Researcher: The target is a DUF559 domain-containing protein from Candidatus Andersenbacteria.

Target sequence: MPYVYTRKDIQEIRSTLRKRMTVPELVFWTAVRDRKLKGYKFRRQYSVGRYVVDFYCSQARLGIEIDGESHFVDDQKEYDNVRGEYISALGIKVLRYTNEEIMKNLNGVLQDIGTHLP

Starting nanobody, numbered sequentially: QVQLQESGGGLVQAGGSLRLSCAASGRTSGIYIMAWFRQTPGKEREFVAAINLDDGSTLYADSVKGRLTISRGNAKNTVSLQMNVLKPDDTAVYYCAANDDEDGTNTTYWGQGTQVTVSS

Here is the predicted structure of the unmutated complex.
Amino acid sequence: MPYVYTRKDIQEIRSTLRKRMTVPELVFWTAVRDRKLKGYKFRRQYSVGRYVVDFYCSQARLGIEIDGESHFVDDQKEYDNVRGEYISALGIKVLRYTNEEIMKNLNGVLQDIGTHLP
Amino acid sequence: QVQLQESGGGLVQAGGSLRLSCAASGRTSGIYIMAWFRQTPGKEREFVAAINLDDGSTLYADSVKGRLTISRGNAKNTVSLQMNVLKPDDTAVYYCAANDDEDGTNTTYWGQGTQVTVSS
């Protein structure tokens, strides 16, 4: 069954992906958890079909990725393009920030994200 | 469940030093990051320092770089924060945090905090 994953298949994919947060991800999460950013709820490690987004706000259909790479194929560029097209087709916008942006300009990052939260 | 206990806080004069300690107890086998945050009244909790227990790498907030040092303690699942050349702006409640990845979970645990007060 191409493109349709059981709940078990998704769990296996997640178990092969990096699950541990980096320190920048912890810093970001501490700032947004418990509705701290404009009252919006963010979730960690949210499944979007067969892909996982580092952080996700369903109310705004907004994904956040922090210097993240989640590739298990040899052609990383094609994997990124396919993943990006899939997520975009579902009406989800993904914002990307570097580890340095989180660690050195967290307030600027949070302000930028806030402009995407209605 | 993981429990974290901070110690070593107190009153110190500006330019002085303190060493904070944090010990993790309970189900600790999945802990992979330990960190320090601090909070002053009316502000959000602010990152101070972290250590990745897998590879020993450390990260610091710019405001404390060169003055504060996080290191592993002698006991397993213990970290310390050596605080040198303290300034009144370092006055805060210091919280220990630990990230744990026990099978399919990724939970952040927090200590109760220890007060650091730096007088002029």
């Amino acid at each position: 069954m191409p493109y349709v994953y059981t709940r078990k298949d998704i769990q296996e994919i997640r178990s092969t992906l990096r699950k541990r947060m980096t320190v920048p991800e912890l810093v970001f999460w501490t700032a947004v958890r418990d509705r701290k950013l404009k009252g919006y709820k963010f979730r960690r490690q949210y499944s979007v079909g067969r892909y996982v987004v580092d952080f996700y706000c369903s109310q705004a259909r907004l994904g956040i990725e922090i210097d993240g790479e989640s590739h298990f194929v040899d052609d990383q560029k094609e994997y990124d393009n396919v993943r990006g097209e899939y997520i975009s087709a579902l009406g989800i916008k993904v914002l990307r920030y570097t580890n340095e942006e989180i660690m050195k300009n967290l307030n600027g990052v949070l302000q930028d994200i806030g402009t995407h939260l209605p | 469940q993981v429990q974290l206990q901070e110690s070593g806080g107190g009153l110190v004069q500006a330019g002085g030093s303190l060493r904070l300690s944090c010990a993790a107890s309970g189900r600790t086998s999945g802990i992979y990051i330990m960190a320090w945050f601090r909070q002053t009244p009316g502000k959000e909790r602010e990152f101070v320092a972290a250590i990745n227990l897998d590879d020993g790498s450390t990260l610091y907030a710019d405001s404390v770089k060169g003055r504060l040092t996080i290191s592993r303690g002698n006991a397993k699942n213990t970290v310390s924060l050596q605080m040198n050349v303290l300034k009144p702006d370092d006055t805060a409640v210091y919280y220990c945090a630990a990230n744990d990845d026990e099978d399919g979970t990724n939970t952040t645990y927090w200590g109760q905090g220890t007060q650091v007060t730096v007088s002029s």

Modeller: All structures and effects on binding here are computed predictions, not measurements.

Researcher: The first candidate has I33S and T108I. Tighter or looser binding?

Modeller: Much looser, by prediction. The nanobody's I33, in CDR1, rests against target T22 and V23, and its T108, in CDR3, against target L26. The candidate has no reliable pose, so its contacts are unknown. Serine may be too small and polar to cover V23, but either substitution could be responsible.

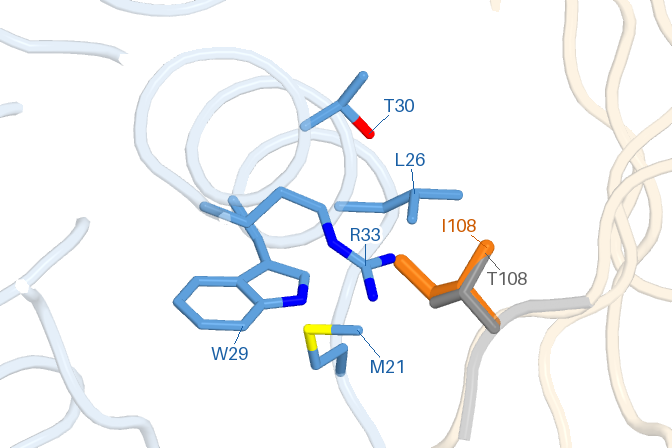
T108I laid onto the earlier pose near target M21, L26 and W29, with the old side chain gray, the new one orange and target residues blue. Each close-up shows one of several predicted models, with close polar atoms joined by dashes; the text counts only contacts that most of the models share.

Researcher: Would swapping the starting design for I33V with N106S improve our hit?

Modeller: No, a large predicted setback, again without a trustworthy pose. Valine shortens I33 by one carbon. Serine shortens N106, a CDR3 residue that hydrogen-bonds to the backbone of target K19 and lies against target R44, bonding to it through its own backbone. Trimming two contact points together may leave too little grip.

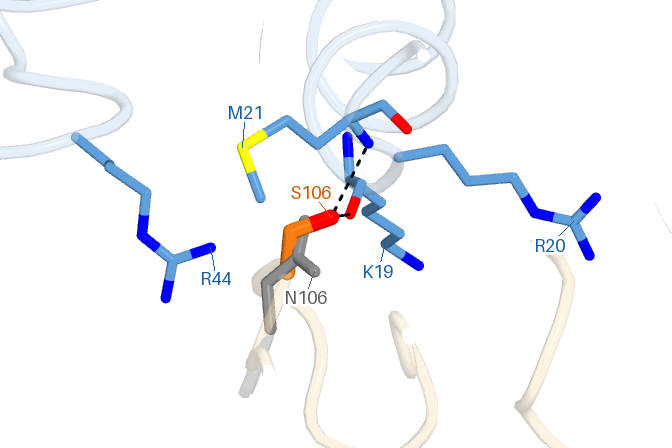
N106S near target K19, R20, M21 and R44.

Researcher: Would ordering G104P with N106D give me a better binder?

Modeller: No, a worse one is expected. In CDR3, G104 only grazes target K19, and proline makes no lasting contact. D106 forms a salt bridge with target R44 but loses the earlier hydrogen bonds. Aspartate lacks asparagine's side-chain donor, which could make this a poor trade, and proline may also constrain the loop.

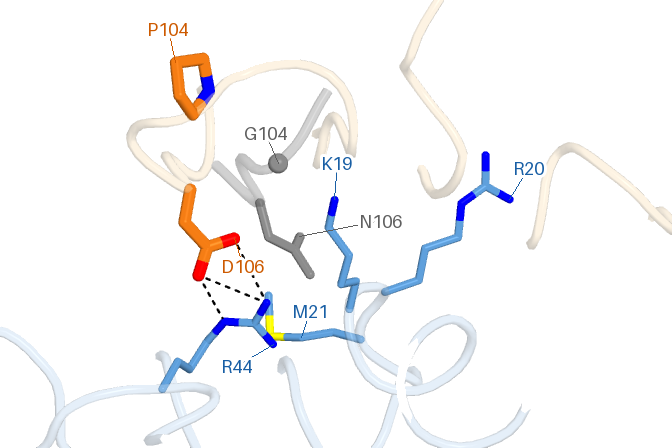
N106D and G104P near target K19, R20, M21 and R44.

Researcher: What's the binding outcome of N99Y with G104E?

Modeller: A large predicted reduction. The nanobody's N99, in CDR3, sits against target L26, and the candidate finds no dependable pose. Tyrosine might crowd that spot, or glutamate might disturb a loop that relied on glycine's flexibility.

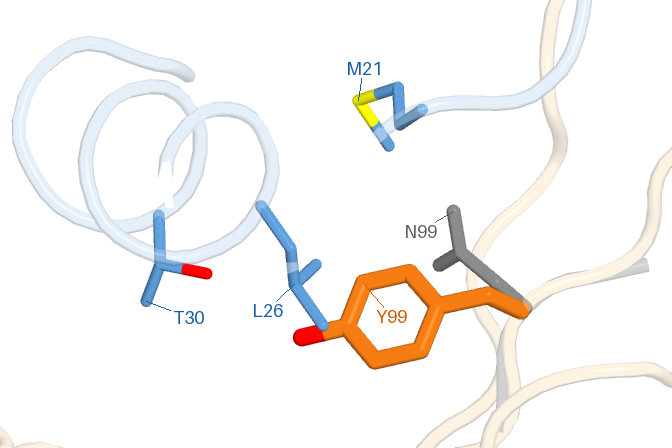
N99Y laid onto the earlier pose near target M21, L26 and T30.

Researcher: Tighter or looser after S57K and L59R?

Modeller: Predicted tighter, so this becomes the best design so far and both CDR2 substitutions carry forward. Neither serine nor lysine at 57 steadily touches the target. R59 lies against target V23, P24 and M103, just as leucine did. Arginine's long hydrocarbon stem can supply that kind of packing, but the unchanged contacts don't explain the gain.

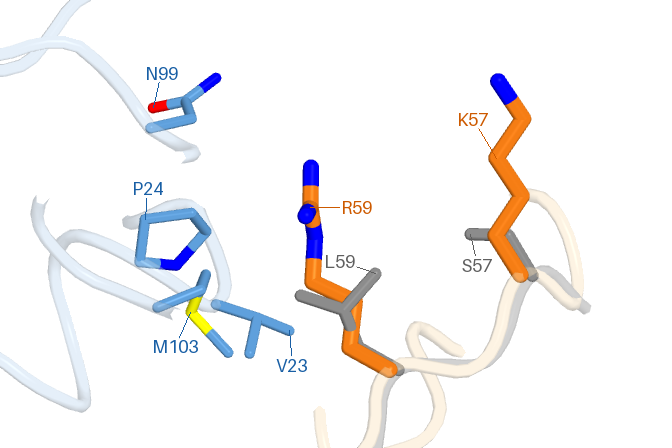
L59R and S57K near target V23, P24, N99 and M103.

Researcher: Would moving to D101G with G104H improve our hit?

Modeller: No, it is a predicted setback. D101, in CDR3, lies against target R20 and forms a salt bridge with it, whereas glycine hardly reaches it. H104 picks up contact with target R18, but that seemingly fails to make up for removing a side chain beside R20.

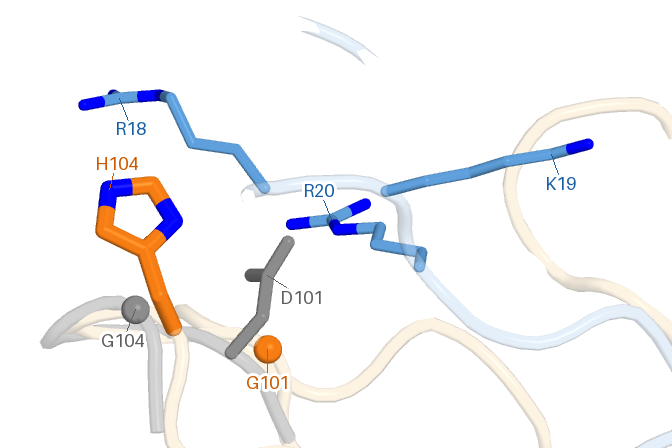
D101G and G104H near target R18, K19 and R20.

Researcher: Would Y32S with R59L be a better binder to order?

Modeller: No, it is predicted to be much worse, with no convincing pose. Y32, in CDR1, lies against target R20 and M21 and hydrogen-bonds to the M21 backbone. Serine has neither its ring nor its reach. R59L merely restores the leucine that covered target V23, P24 and M103 at the start, so I suspect Y32S more.

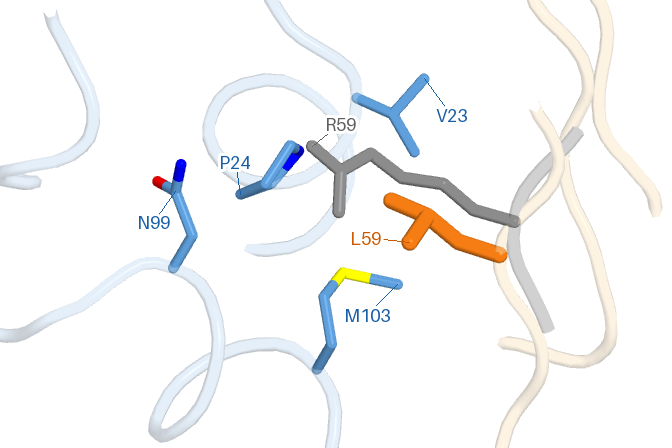
R59L near target V23, P24, N99 and M103.

Researcher: What happens to binding with Y32W and N99R?

Modeller: A steep predicted drop, and the binder can't be placed reliably. Tryptophan keeps an aromatic ring beside target R20 and M21, but is wider and lacks tyrosine's hydroxyl. Arginine at 99 would bring positive charge toward hydrophobic target L26, on a surface already rich in basic residues. Either could be costly.

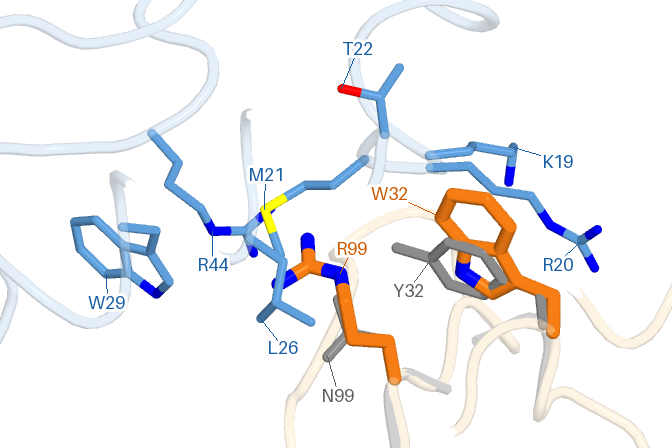
Y32W and N99R laid onto the earlier pose near target R20, M21, L26 and W29.

Researcher: Tighter or looser with D54N and N99R?

Modeller: Far looser, as modelled, with no settled pose. D54, in CDR2, forms a salt bridge with target R20, which neutral asparagine cannot do. N99R has now appeared in two large losses, making arginine beside target L26 suspect, though both times it had company.

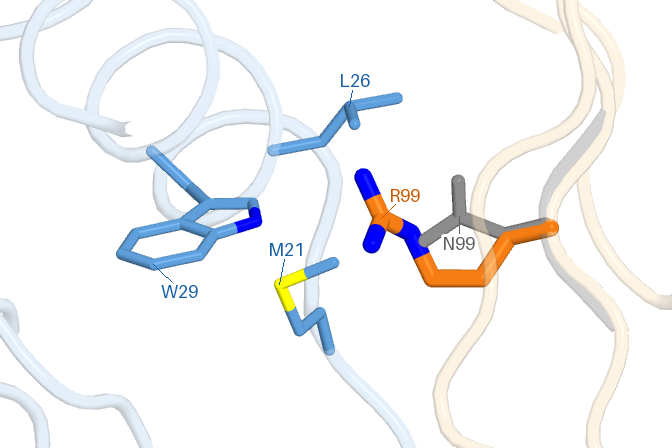
N99R laid onto the earlier pose near target M21, L26 and W29.

Researcher: Would replacing the best design so far with N99L and D101H improve our hit?

Modeller: Yes, a predicted improvement, and both carry forward. L99 keeps the contact with target L26 and adds target M21, plausibly because leucine suits those two greasy side chains better than a polar amide does. H101 still lies against target R20, without the salt bridge.

Nearby, the nanobody's N106 gains contact with target R20 and a hydrogen bond to the target M21 backbone. Its Y32 stops packing against that methionine, and its framework D62 loses contact with target K104.

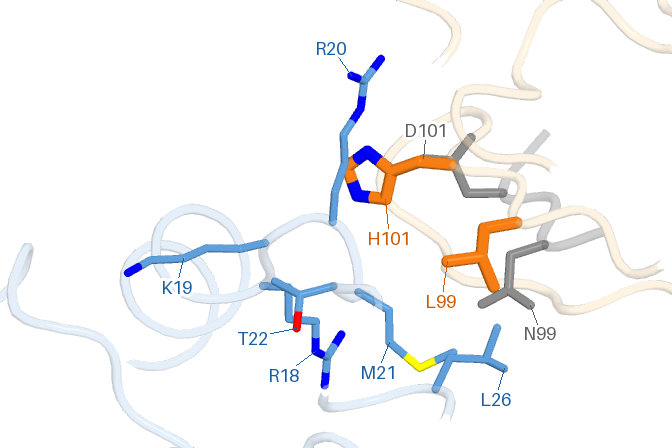
D101H and N99L near target R20, M21 and L26.

Researcher: Would ordering I33A with N106S get me a better binder?

Modeller: No, a worse one, by prediction. Alanine loses I33's hold on target V23. N106 was bonded to the backbone of target K19 and M21 and resting against R20 and M21, while serine only brushes that loop. The nanobody's L99 also loses target M21, though its D62 regains target K104. Both replacements appear too short.

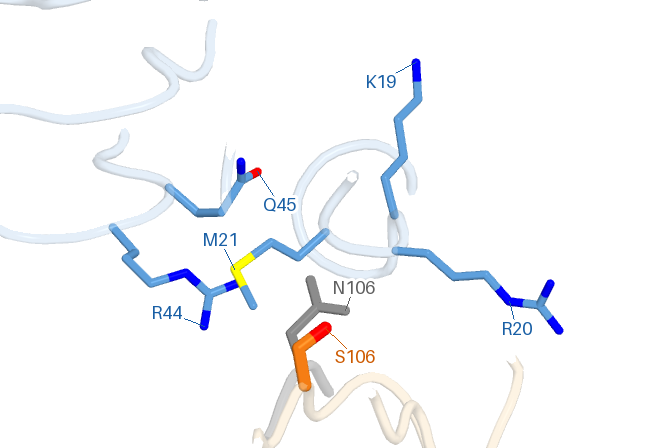
N106S near target K19, R20, M21 and R44.

Researcher: What's the binding outcome of L99F with N106D?

Modeller: A predicted reduction, with a shifted pose. F99 touches target L26 but no longer M21, and D106 again trades hydrogen bonds to the target's backbone for a salt bridge with its R44. In the framework, F37 loses target L26 and E44 loses its salt bridge with target K36. New contacts, including binder I33 with target L26 and binder T108 with target R33, apparently don't compensate.

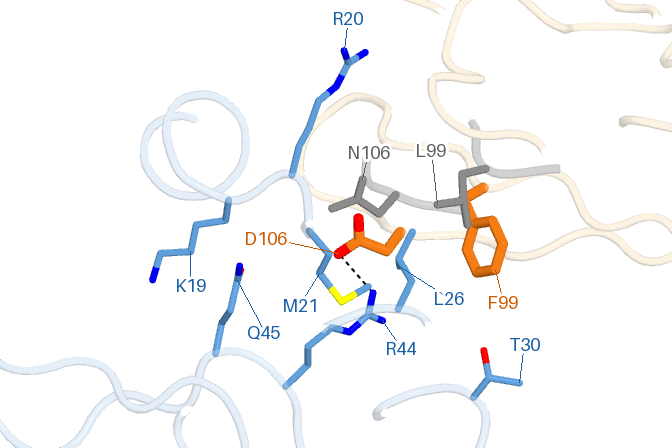
N106D and L99F near target M21, L26 and R44.

Researcher: Tighter or looser after D54Q and L99I?

Modeller: The prediction is much looser, without a credible pose. Glutamine removes the charge that paired with target R20. Isoleucine is as hydrophobic as leucine but branches nearer the backbone, so it may fit target M21 and L26 differently. Both candidates that neutralize D54 fare badly, though each also alters position 99.

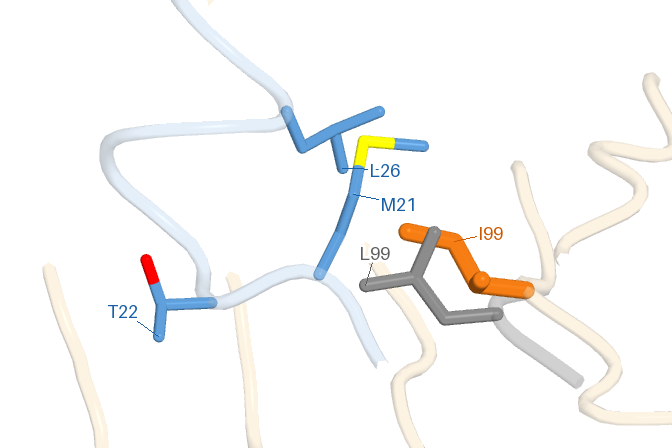
L99I near target M21, T22 and L26.

Researcher: Would switching to L99Y with G104E improve our hit?

Modeller: No, a major setback is predicted. Like phenylalanine, Y99 keeps target L26 and loses M21, and the same framework contacts from F37 and E44 disappear. G104 had just skimmed target R18, and glutamate finds no steady partner. The nanobody's H101 gains a hydrogen bond to target R20 as its N106 loses contact there. A ring at 99 may be too bulky to seat the binder as leucine does.

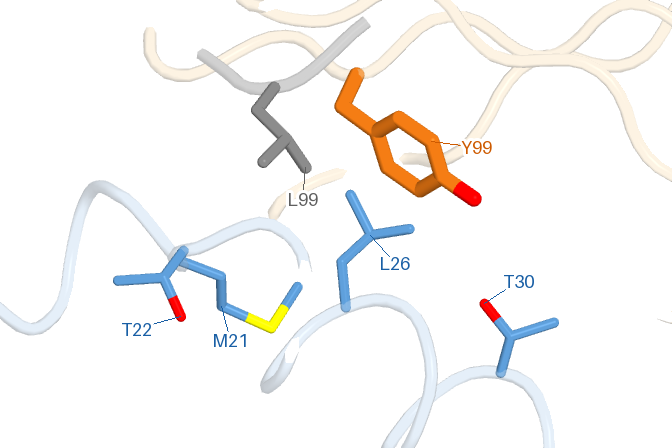
L99Y near target M21, T22, L26 and T30.

Researcher: Would R59F with H101D be a better binder than I have now?

Modeller: No, a predicted equivalent, so neither is kept. In the best design so far, R59 covers target V23, P24 and M103 and also forms a salt bridge with target E100. Phenylalanine keeps only V23 and M103, while D101 restores the salt bridge with target R20. The changes may cancel, or both may matter little.

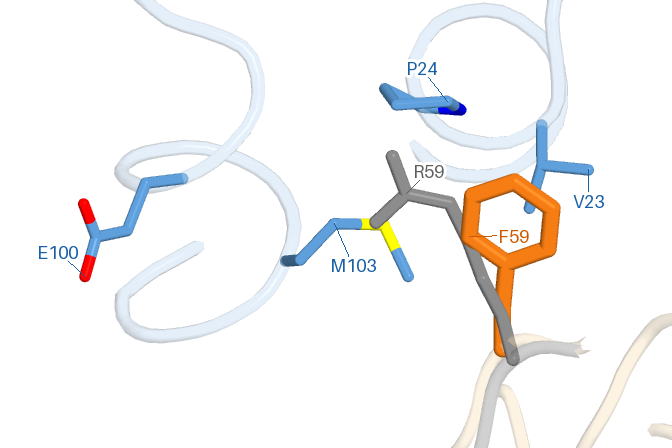
R59F near target V23, P24, E100 and M103.

Researcher: What do N106T and T108I do to binding?

Modeller: They give a predicted improvement, and both carry forward. T106 gives up target K19 and R20 but keeps the packing and backbone hydrogen bond at target M21, and its own backbone bonds to target R44. T108 touched only target L26, whereas isoleucine reaches M21, L26 and W29. Fuller coverage of that hydrophobic patch is a plausible reason. T108I was also in the first candidate, so that loss may have come from I33S or the different surrounding residues.

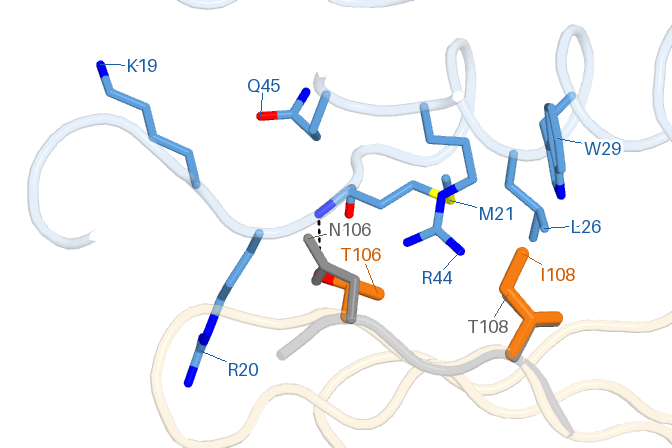
N106T and T108I near target M21, L26, W29 and R44.

Researcher: Tighter or looser with D54E and G104R?

Modeller: Neither, really, by prediction, so the best design so far stays. E54 preserves the salt bridge with target R20, suggesting that charge matters more here than exact length. Position 104 remains peripheral, with arginine skimming target L17 where glycine skimmed R18.

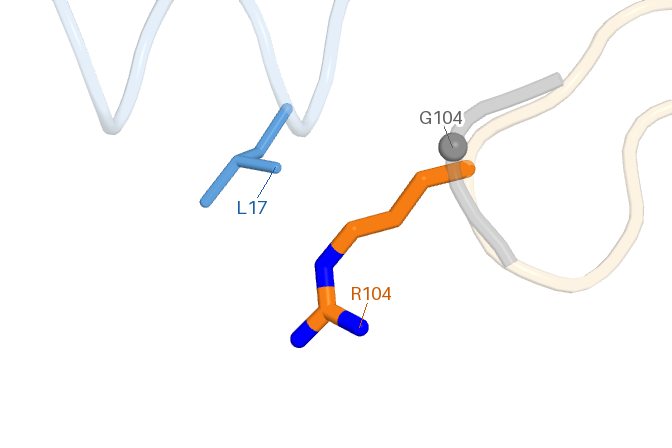
G104R near target L17.

Researcher: Would swapping in Y32R and T106A improve our hit?

Modeller: No, a large predicted setback, with no reliable pose. Y32 and T106 both hydrogen-bond to the backbone of target M21, and this candidate disturbs both. Arginine would also put a like charge beside target R20, where tyrosine rested, and alanine lacks threonine's hydroxyl.

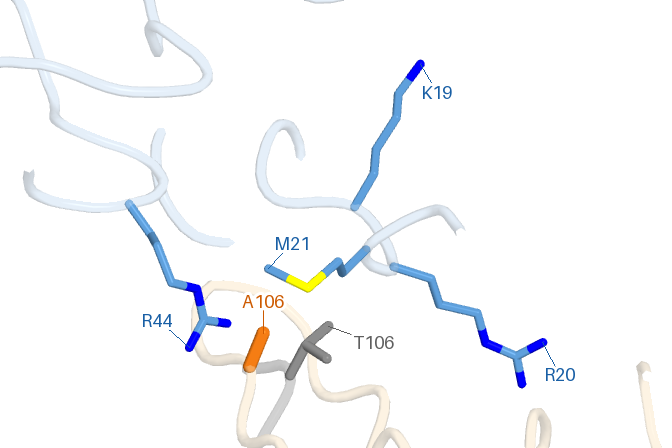
T106A laid onto the earlier pose near target K19, R20, M21 and R44.

Researcher: Which design is best overall?

Modeller: The one carrying S57K, L59R, N99L, D101H, N106T and T108I. It is predicted to bind far better than the start, with a confidently modelled interface.

Final sequence: QVQLQESGGGLVQAGGSLRLSCAASGRTSGIYIMAWFRQTPGKEREFVAAINLDDGKTRYADSVKGRLTISRGNAKNTVSLQMNVLKPDDTAVYYCAALDHEDGTTTIYWGQGTQVTVSS

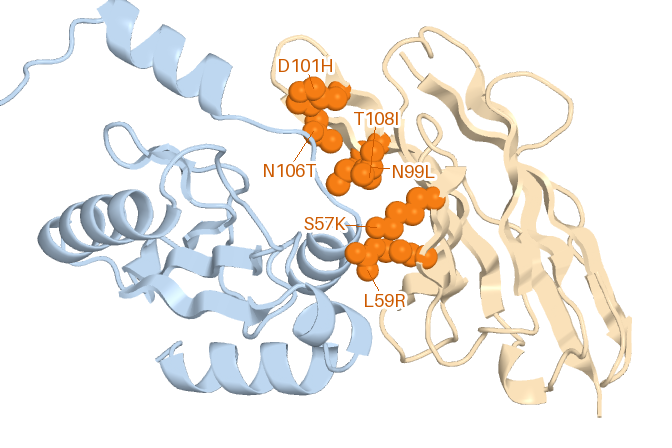
The final complex, with the target pale blue, the binder pale orange and side chains that differ from the start as orange spheres.

Researcher: What does this target want from a binder?

Modeller: Substitutions came in pairs, so individual preferences are inferences. The predictions favor aliphatic cover for target M21, L26 and W29, supplied by leucine at binder position 99 and isoleucine at 108. Along the same helix, binder I33, F47, A50 and R59 surround target V23, while framework F37 and W110 cover target T30.

At the target's R20 and M21, they favor tyrosine at binder position 32, an acid at 54, histidine or aspartate at 101, and threonine at 106 to bond with the M21 backbone. Binder E44 and D62 add salt bridges to target K36 and K104.

They argue against shrinking binder I33, replacing Y32, neutralizing 54, removing the side chain at 101, putting aromatics or arginine at 99, and trading the hydrogen bonds at 106 for a salt bridge.